# Minibinder mutants against an acyl carrier protein

The target is an acyl carrier protein from Plantactinospora.

Target sequence: MGIRQVSSDDITRQILEFLSAATGGMALAEDQDYIAEGLVNSIQAVELVTRVEQRFGIEVEVEDLDIDNFRTAGRIAAFVRRKRAAVSPDARDG

Starting binder sequence: SEESLSEEFAELVKELVELMSKGAKNPEDDKFDAFMIIRAILKKLEKSGDEEAVEKEMSKLVEQFRDKFPIEDLEKIYDILRRIVEVYFKLQ

In silico complex, binder last:
């Protein structure tokens, strides 16, 4: 049982754990729009963004302020990958 | 007074959220945008402590949202953000 991957699957899984904590233990799908479904309010969503920044060592900048980046775990994960790839362009061979 | 400034800060935040949500198609989306804008501005103020640098950041933020609001509302958004920064800076 080799769990060697800490890449995209691990990022998505950790974000789903944050969402589970924010929603009182719900198991959300990665493409579920938890904002539109009212599972967290706007303040909780902003707090989630802060946790994502801290966990993954990224900073949300003015150019990134679009709720579509953050309305599902999958979109948050994609956003994290974009921000981290900007620091290390050689990672595409990975 | 500090108490009066704290009340003004809270009122300005409410005014911004109401303005950005007034004609909203997705009220929670607009509230998220408002809170994220305030968050971005306050983080910039904390880093620099320079109102001119923060004004430049506010202009970039308003430009990000120019297609979402009529020009009259963008002007009001900018004015509210400027006042929020002034009050926040005095509370430090």
């Amino acid at each position: 049982m080799g769990i060697r991957q800490v890449s995209s699957d691990d990022i998505t899984r950790q974000i789903l754990e944050f969402l589970s904590a924010a929603t009182g233990g719900m198991a959300l799908a990665e493409d579920q729009d938890y904002i539109a479904e009212g599972l967290v309010n706007s303040i909780q969503a902003v707090e989630l963004v802060t946790r994502v920044e801290q966990r993954f060592g990224i900073e949300v900048e003015v150019e990134d302020l679009d709720i579509d980046n953050f309305r599902t775990a999958g979109r948050i994960a994609a956003f994290v990958r974009r921000k981290r790839a900007a620091v290390s362009p050689d990672a595409r061979d990975g | 007074s500090e108490e009066s400034l704290s009340e003004e800060f809270a009122e300005l935040v409410k005014e911004l959220v109401e303005l950005m949500s007034k004609g909203a198609k997705n009220p929670e989306d607009d509230k998220f945008d408002a809170f994220m804008i305030i968050r971005a501005i306050l983080k910039k103020l904390e880093k620099s402590g320079d109102e001119e640098a923060v004004e430049k950041e506010m202009s970039k933020l308003v430009e990000q949202f120019r297609d979402k609001f009529p020009i009259e509302d963008l002007e009001k958004i900018y004015d509210i953000l400027r006042r929020i920064v002034e009050v926040y800076f005095k509370l430090q």

All structures and binding effects here are model predictions, and experiments might show otherwise.

## Around target S42

Q: How does E28->D + K31->I + F35->L compare with the starting binder, the first template?

A: Predicted binding is about unchanged, so the template stays. On binder helix 2, D28 keeps only a backbone hydrogen bond to target S42, while I31 now packs against that serine and L35 trades target I43 for V46. The accompanying E57->S, on helix 3, adds a hydrogen bond to target E63. Gains and losses may cancel.

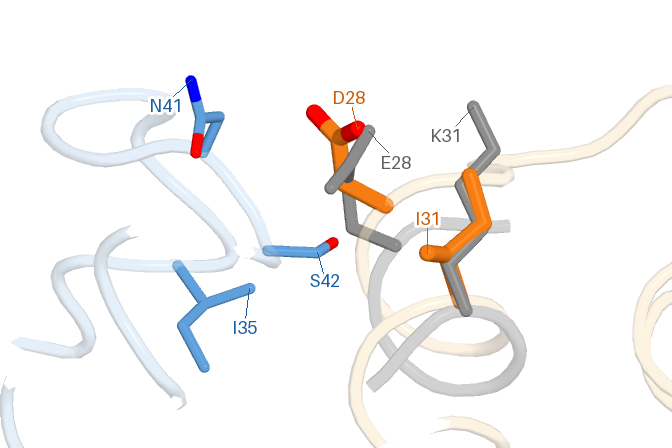
E28->D and K31->I near target I35, N41 and S42, with old side chains gray, new ones orange and target residues blue. In every panel, a dashed line is a polar contact in that particular model; some don't hold up in repeat predictions, and the text doesn't count them.

Q: What does E28->K + K31->E + F35->Y + L42->P do?

A: It is predicted to weaken binding. Binder K28 loses the hydrogen bonds to target S42, though E31 supplies one, and Y35 packs much as phenylalanine did. P42 has no steady target contact, but a proline could distort helix 2.

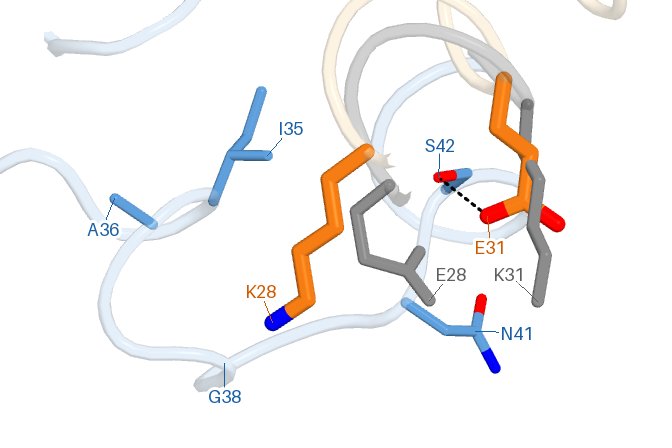
E28->K and K31->E near target A36, G38 and S42.

## The middle of helix 2

Q: How does F32->Y + M36->F fare?

A: It is computed to be strongly unfavorable, and no reliable pose emerges. In the template, F32 rests among target A45, V46, V49, I67 and F70, and M36 against V46, V60 and L65. An added hydroxyl and a rigid ring may not fit this nonpolar surface.

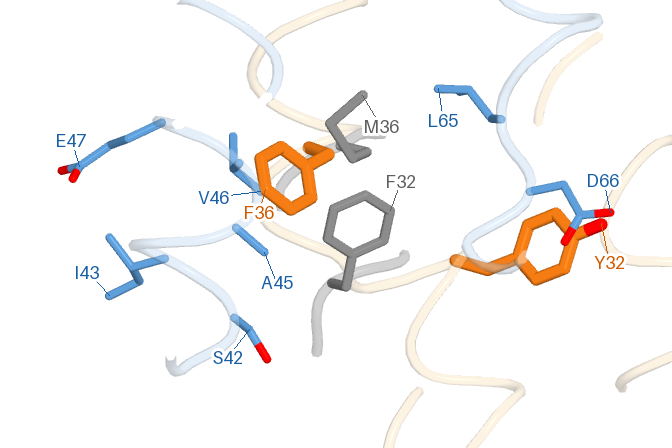
F32->Y and M36->F, laid onto the template's pose, near target A45, V46 and L65.

Q: What follows from R39->K + A40->L?

A: This mutant is predicted to strengthen binding and becomes the template. Binder K39 retains the salt bridge to target E53 and packs against T50 instead of hydrogen bonding to it. L40 reaches target V60, where alanine only grazed L65, plausibly burying more nonpolar surface.

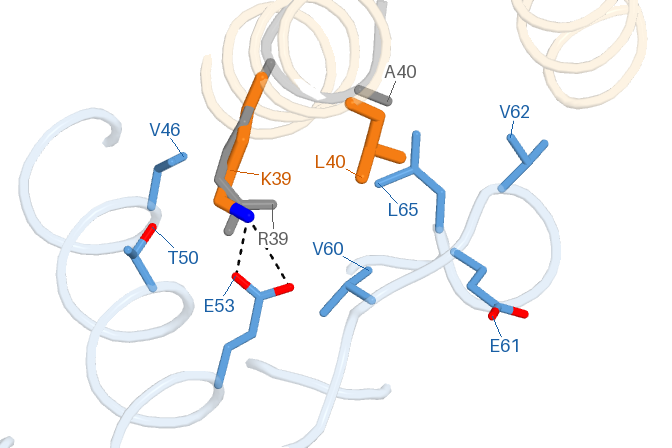
R39->K and A40->L near target T50, E53 and V60.

Q: What is the effect of F32->Y + K39->Y + Q64->I?

A: The combination is computed to be unfavorable. Binder Y32 hydrogen bonds to the backbone of target L65 but leaves V49 and F70. Y39 swaps the salt bridge with target E53 for a hydrogen bond, and I64 cannot bond to the backbone of target V62 as glutamine did. Any of these could contribute.

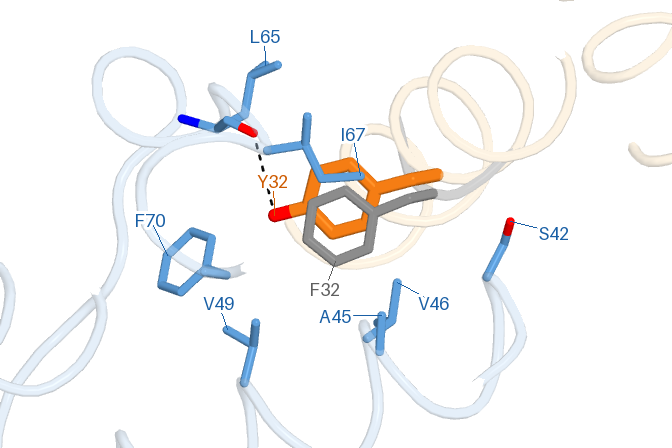
F32->Y near target V49, L65 and F70.

Q: And F32->Y + F35->Y + L40->K?

A: Binding is predicted to weaken sharply, with no dependable pose. The template's F32, F35 and L40 all cover largely nonpolar target surface, including V46, I43 and V60, where hydroxyls and a charge are probably costly to bury.

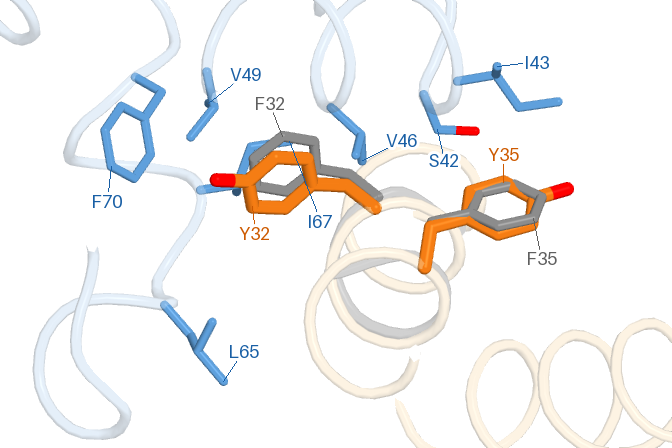
F32->Y and F35->Y near target I43, V46 and F70.

## Helix 3 and the flanks of helix 2

Q: What does E57->Y + L61->V + I71->P do?

A: It is computed to be favorable, and all three replacements carry forward. Binder Y57 and V61 pack against target V62 as their predecessors did, and L40 now touches target L65. An aromatic ring may suit that valine better than a carboxylate. P71, in helix 4, has no steady target contact.

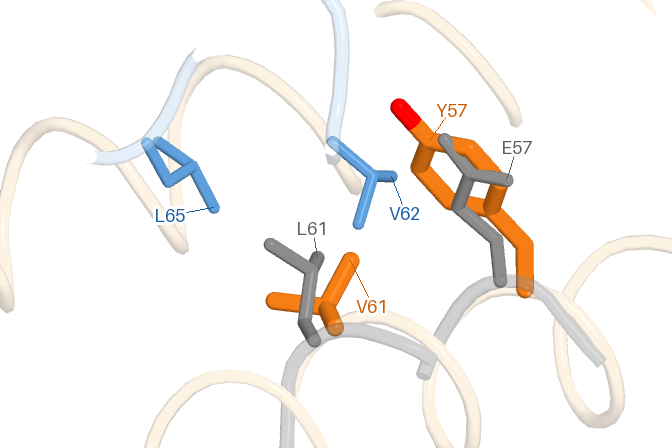
L61->V and E57->Y near target V62 and L65.

Q: How does E28->K + K31->E + F35->H + E46->K fare?

A: Predicted binding strengthens, making this the template. Binder K28 gives up target S42 and lies against G38, while H35 hydrogen bonds to S42 and still covers I43 and V46. Histidine seems suited to this partly polar spot. E31 only brushes the target, and K46 makes no steady contact. Elsewhere, binder F32 gains target I35, M36 gains F70, and K39 hydrogen bonds to T50. K28 and E31 also appeared in an unfavorable mutant, so context evidently matters.

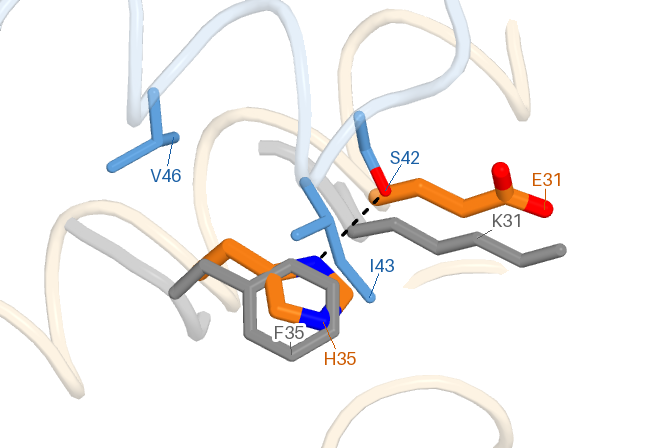
F35->H and K31->E near target S42, I43 and V46.

## The nonpolar center and target V62

Q: What comes of F32->L + Y57->F + D79->P?

A: A large weakening of binding is predicted. The smaller binder L32 loses target V46, V49 and F70, probably leaving the center underfilled. F57 still meets target V62. P79 has no steady target contact but could disturb helix 4.

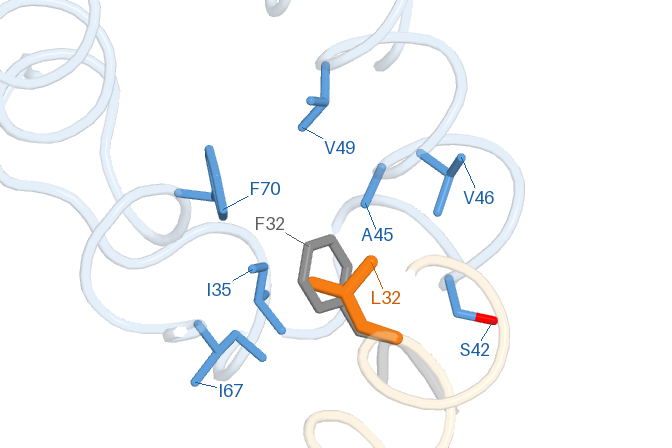
F32->L near target V46, V49 and F70.

Q: What about F32->P + K39->D + V61->I + V62->L?

A: This set is computed to be highly unfavorable, leaving the pose uncertain. Proline removes the central ring and may kink helix 2, while binder D39 would put a negative charge near target E53. The helix 3 replacements are conservative, but their share is unknown.

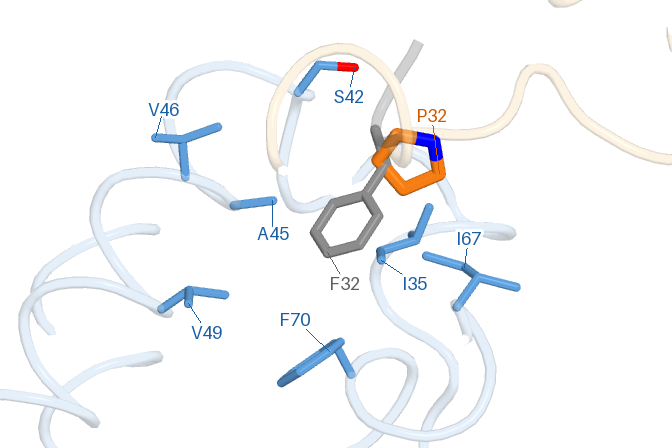
F32->P near target A45, V49 and F70.

Q: How does F32->Y + V61->R + Q64->E compare?

A: It is predicted to weaken binding greatly, and the complex cannot be modelled with confidence. Besides the hydroxyl at binder position 32, it charges two binder positions that packed against nonpolar target V62, a likely mismatch.

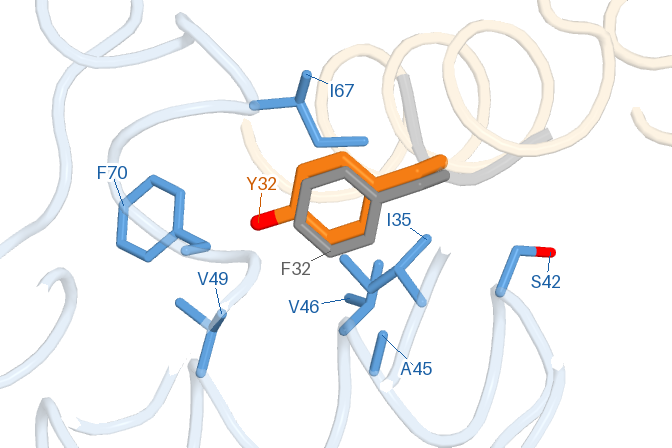
F32->Y near target V46, V49 and F70.

Q: What does E31->R + K60->D + Q64->R do?

A: The computed effect is roughly neutral, and the template stays. Binder R64 hydrogen bonds to the backbone of target V62, E63 and L65, but binder F65 loses target L65, perhaps offsetting this. R31 and D60 remain marginal contacts. Extra hydrogen bonds need not improve a design.

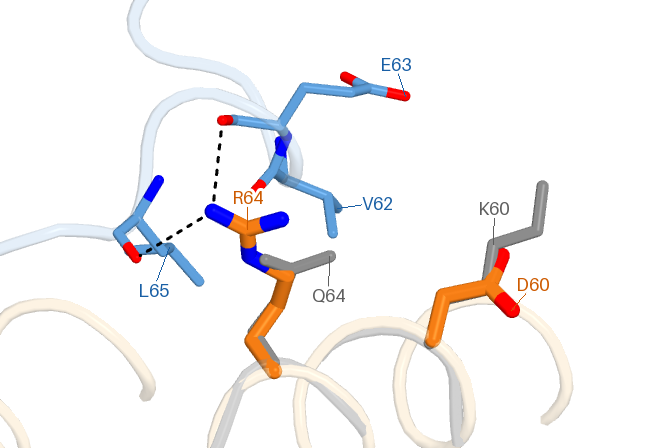
Q64->R and K60->D near target V62, E63 and L65.

## Along helix 2

Q: What is the result of K28->Y + M36->Y + L40->I?

A: Computed binding weakens markedly. Binder Y28 gains packing and backbone hydrogen bonds around target V40 and N41, and Y36 bonds to target E53. However, Y36 loses target F70 and I40 loses L65. The links from binder D29 to target R71 and binder H35 to target S42 also vanish, suggesting that the bulky rings disturb the fit.

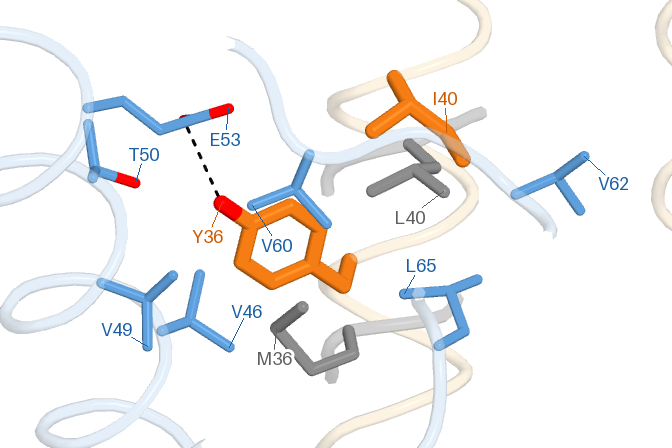
M36->Y and L40->I near target E53, V62 and L65.

Q: How does D29->V + E31->L + F32->W + K68->F fare?

A: It is computed to be very unfavorable. Binder V29 cannot keep the salt bridge to target R71. W32 loses target V46 and binder M36 loses F70, so tryptophan may be too large. L31 and F68 offer little or no contact in return.

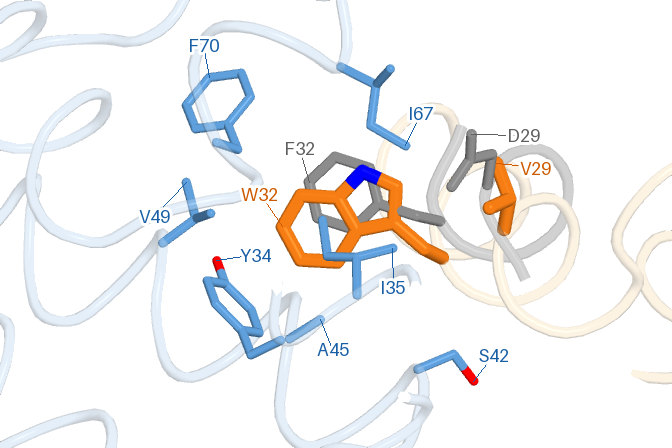
F32->W and D29->V near target V49, I67 and F70.

Q: What happens with E31->M + F32->Y?

A: The pair is predicted to weaken binding. Binder Y32 loses target V49, and M36 loses F70. Since position 31 only skims target S42 before and after, the tyrosine is the likelier cause.

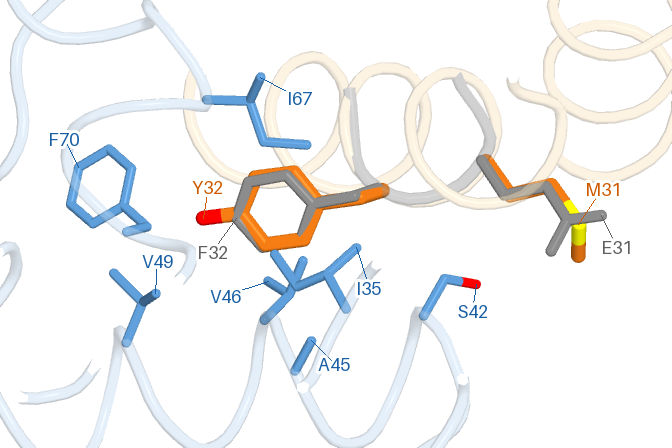
F32->Y and E31->M near target S42, V49 and F70.

## The binder's scaffold and the center

Q: What does D30->G + I38->V + D79->E do?

A: This mutant is computed to be favorable and takes over as template. None of these binder positions steadily touches the target, before or after, so the contacts do not explain the gain.

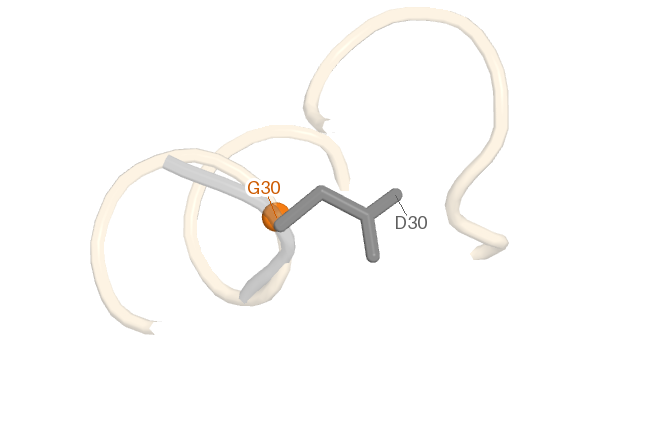
D30->G, with no target residue close enough to be drawn.

Q: What is the effect of N26->V + F32->M + Q64->N?

A: Weaker binding is predicted. In the binder's loop, V26 loses target A36. M32 misses target V46 and V49, perhaps because it lacks the ring's breadth. N64 exchanges packing against target L65 for a hydrogen bond to its backbone.

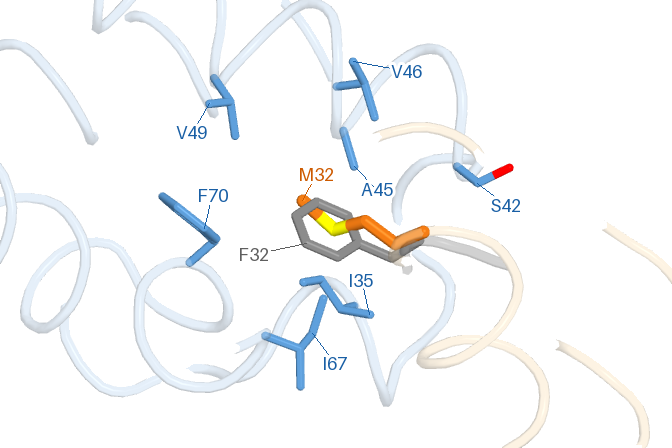
F32->M near target V46, V49 and F70.

## What the target wants

The best design is the template completed by D30->G + I38->V + D79->E. It has a confidently modelled interface and is predicted to bind far better than the start.

Final binder sequence: SEESLSEEFAELVKELVELMSKGAKNPKDGEFDAHMIVKLILKKLKKSGDEEAVEKYMSKVVEQFRDKFPPEDLEKIYEILRRIVEVYFKLQ

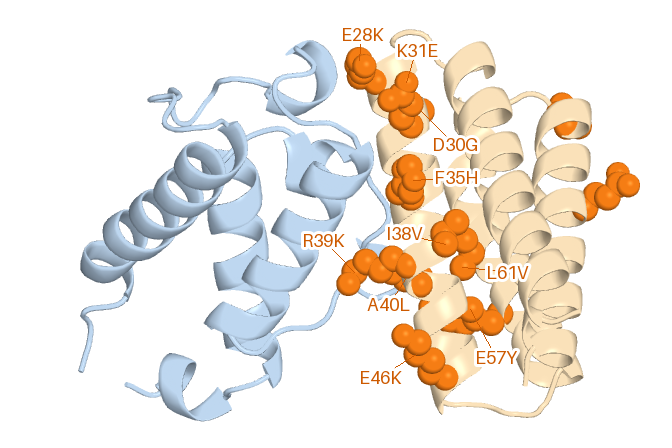
The final complex, with the target pale blue, the binder pale orange and side chains that differ from the start as orange spheres.

The predictions favor a nonpolar center on helix 2: binder F32 among target I35, A45, V46, V49, I67 and F70, flexible M36 beside it, and L40 against target V62 and L65. On helix 3, binder Y57, V61, Q64 and F65 cover that same pair with uncharged side chains.

Around the rim, they favor complementary polar groups: binder H35 at target S42, D29 opposite target R71, K39 and K43 opposite target E53, and K47 opposite target E59. Binder position 31 appears tolerant.

Above all, the predictions argue against replacing binder F32, since every mutant that does so fares worse. They also discourage aromatic rings at binder position 36, charges at 40 or 61, and losing the salt bridges at 29 or 39. All these replacements come in groups, so their individual effects remain inferences.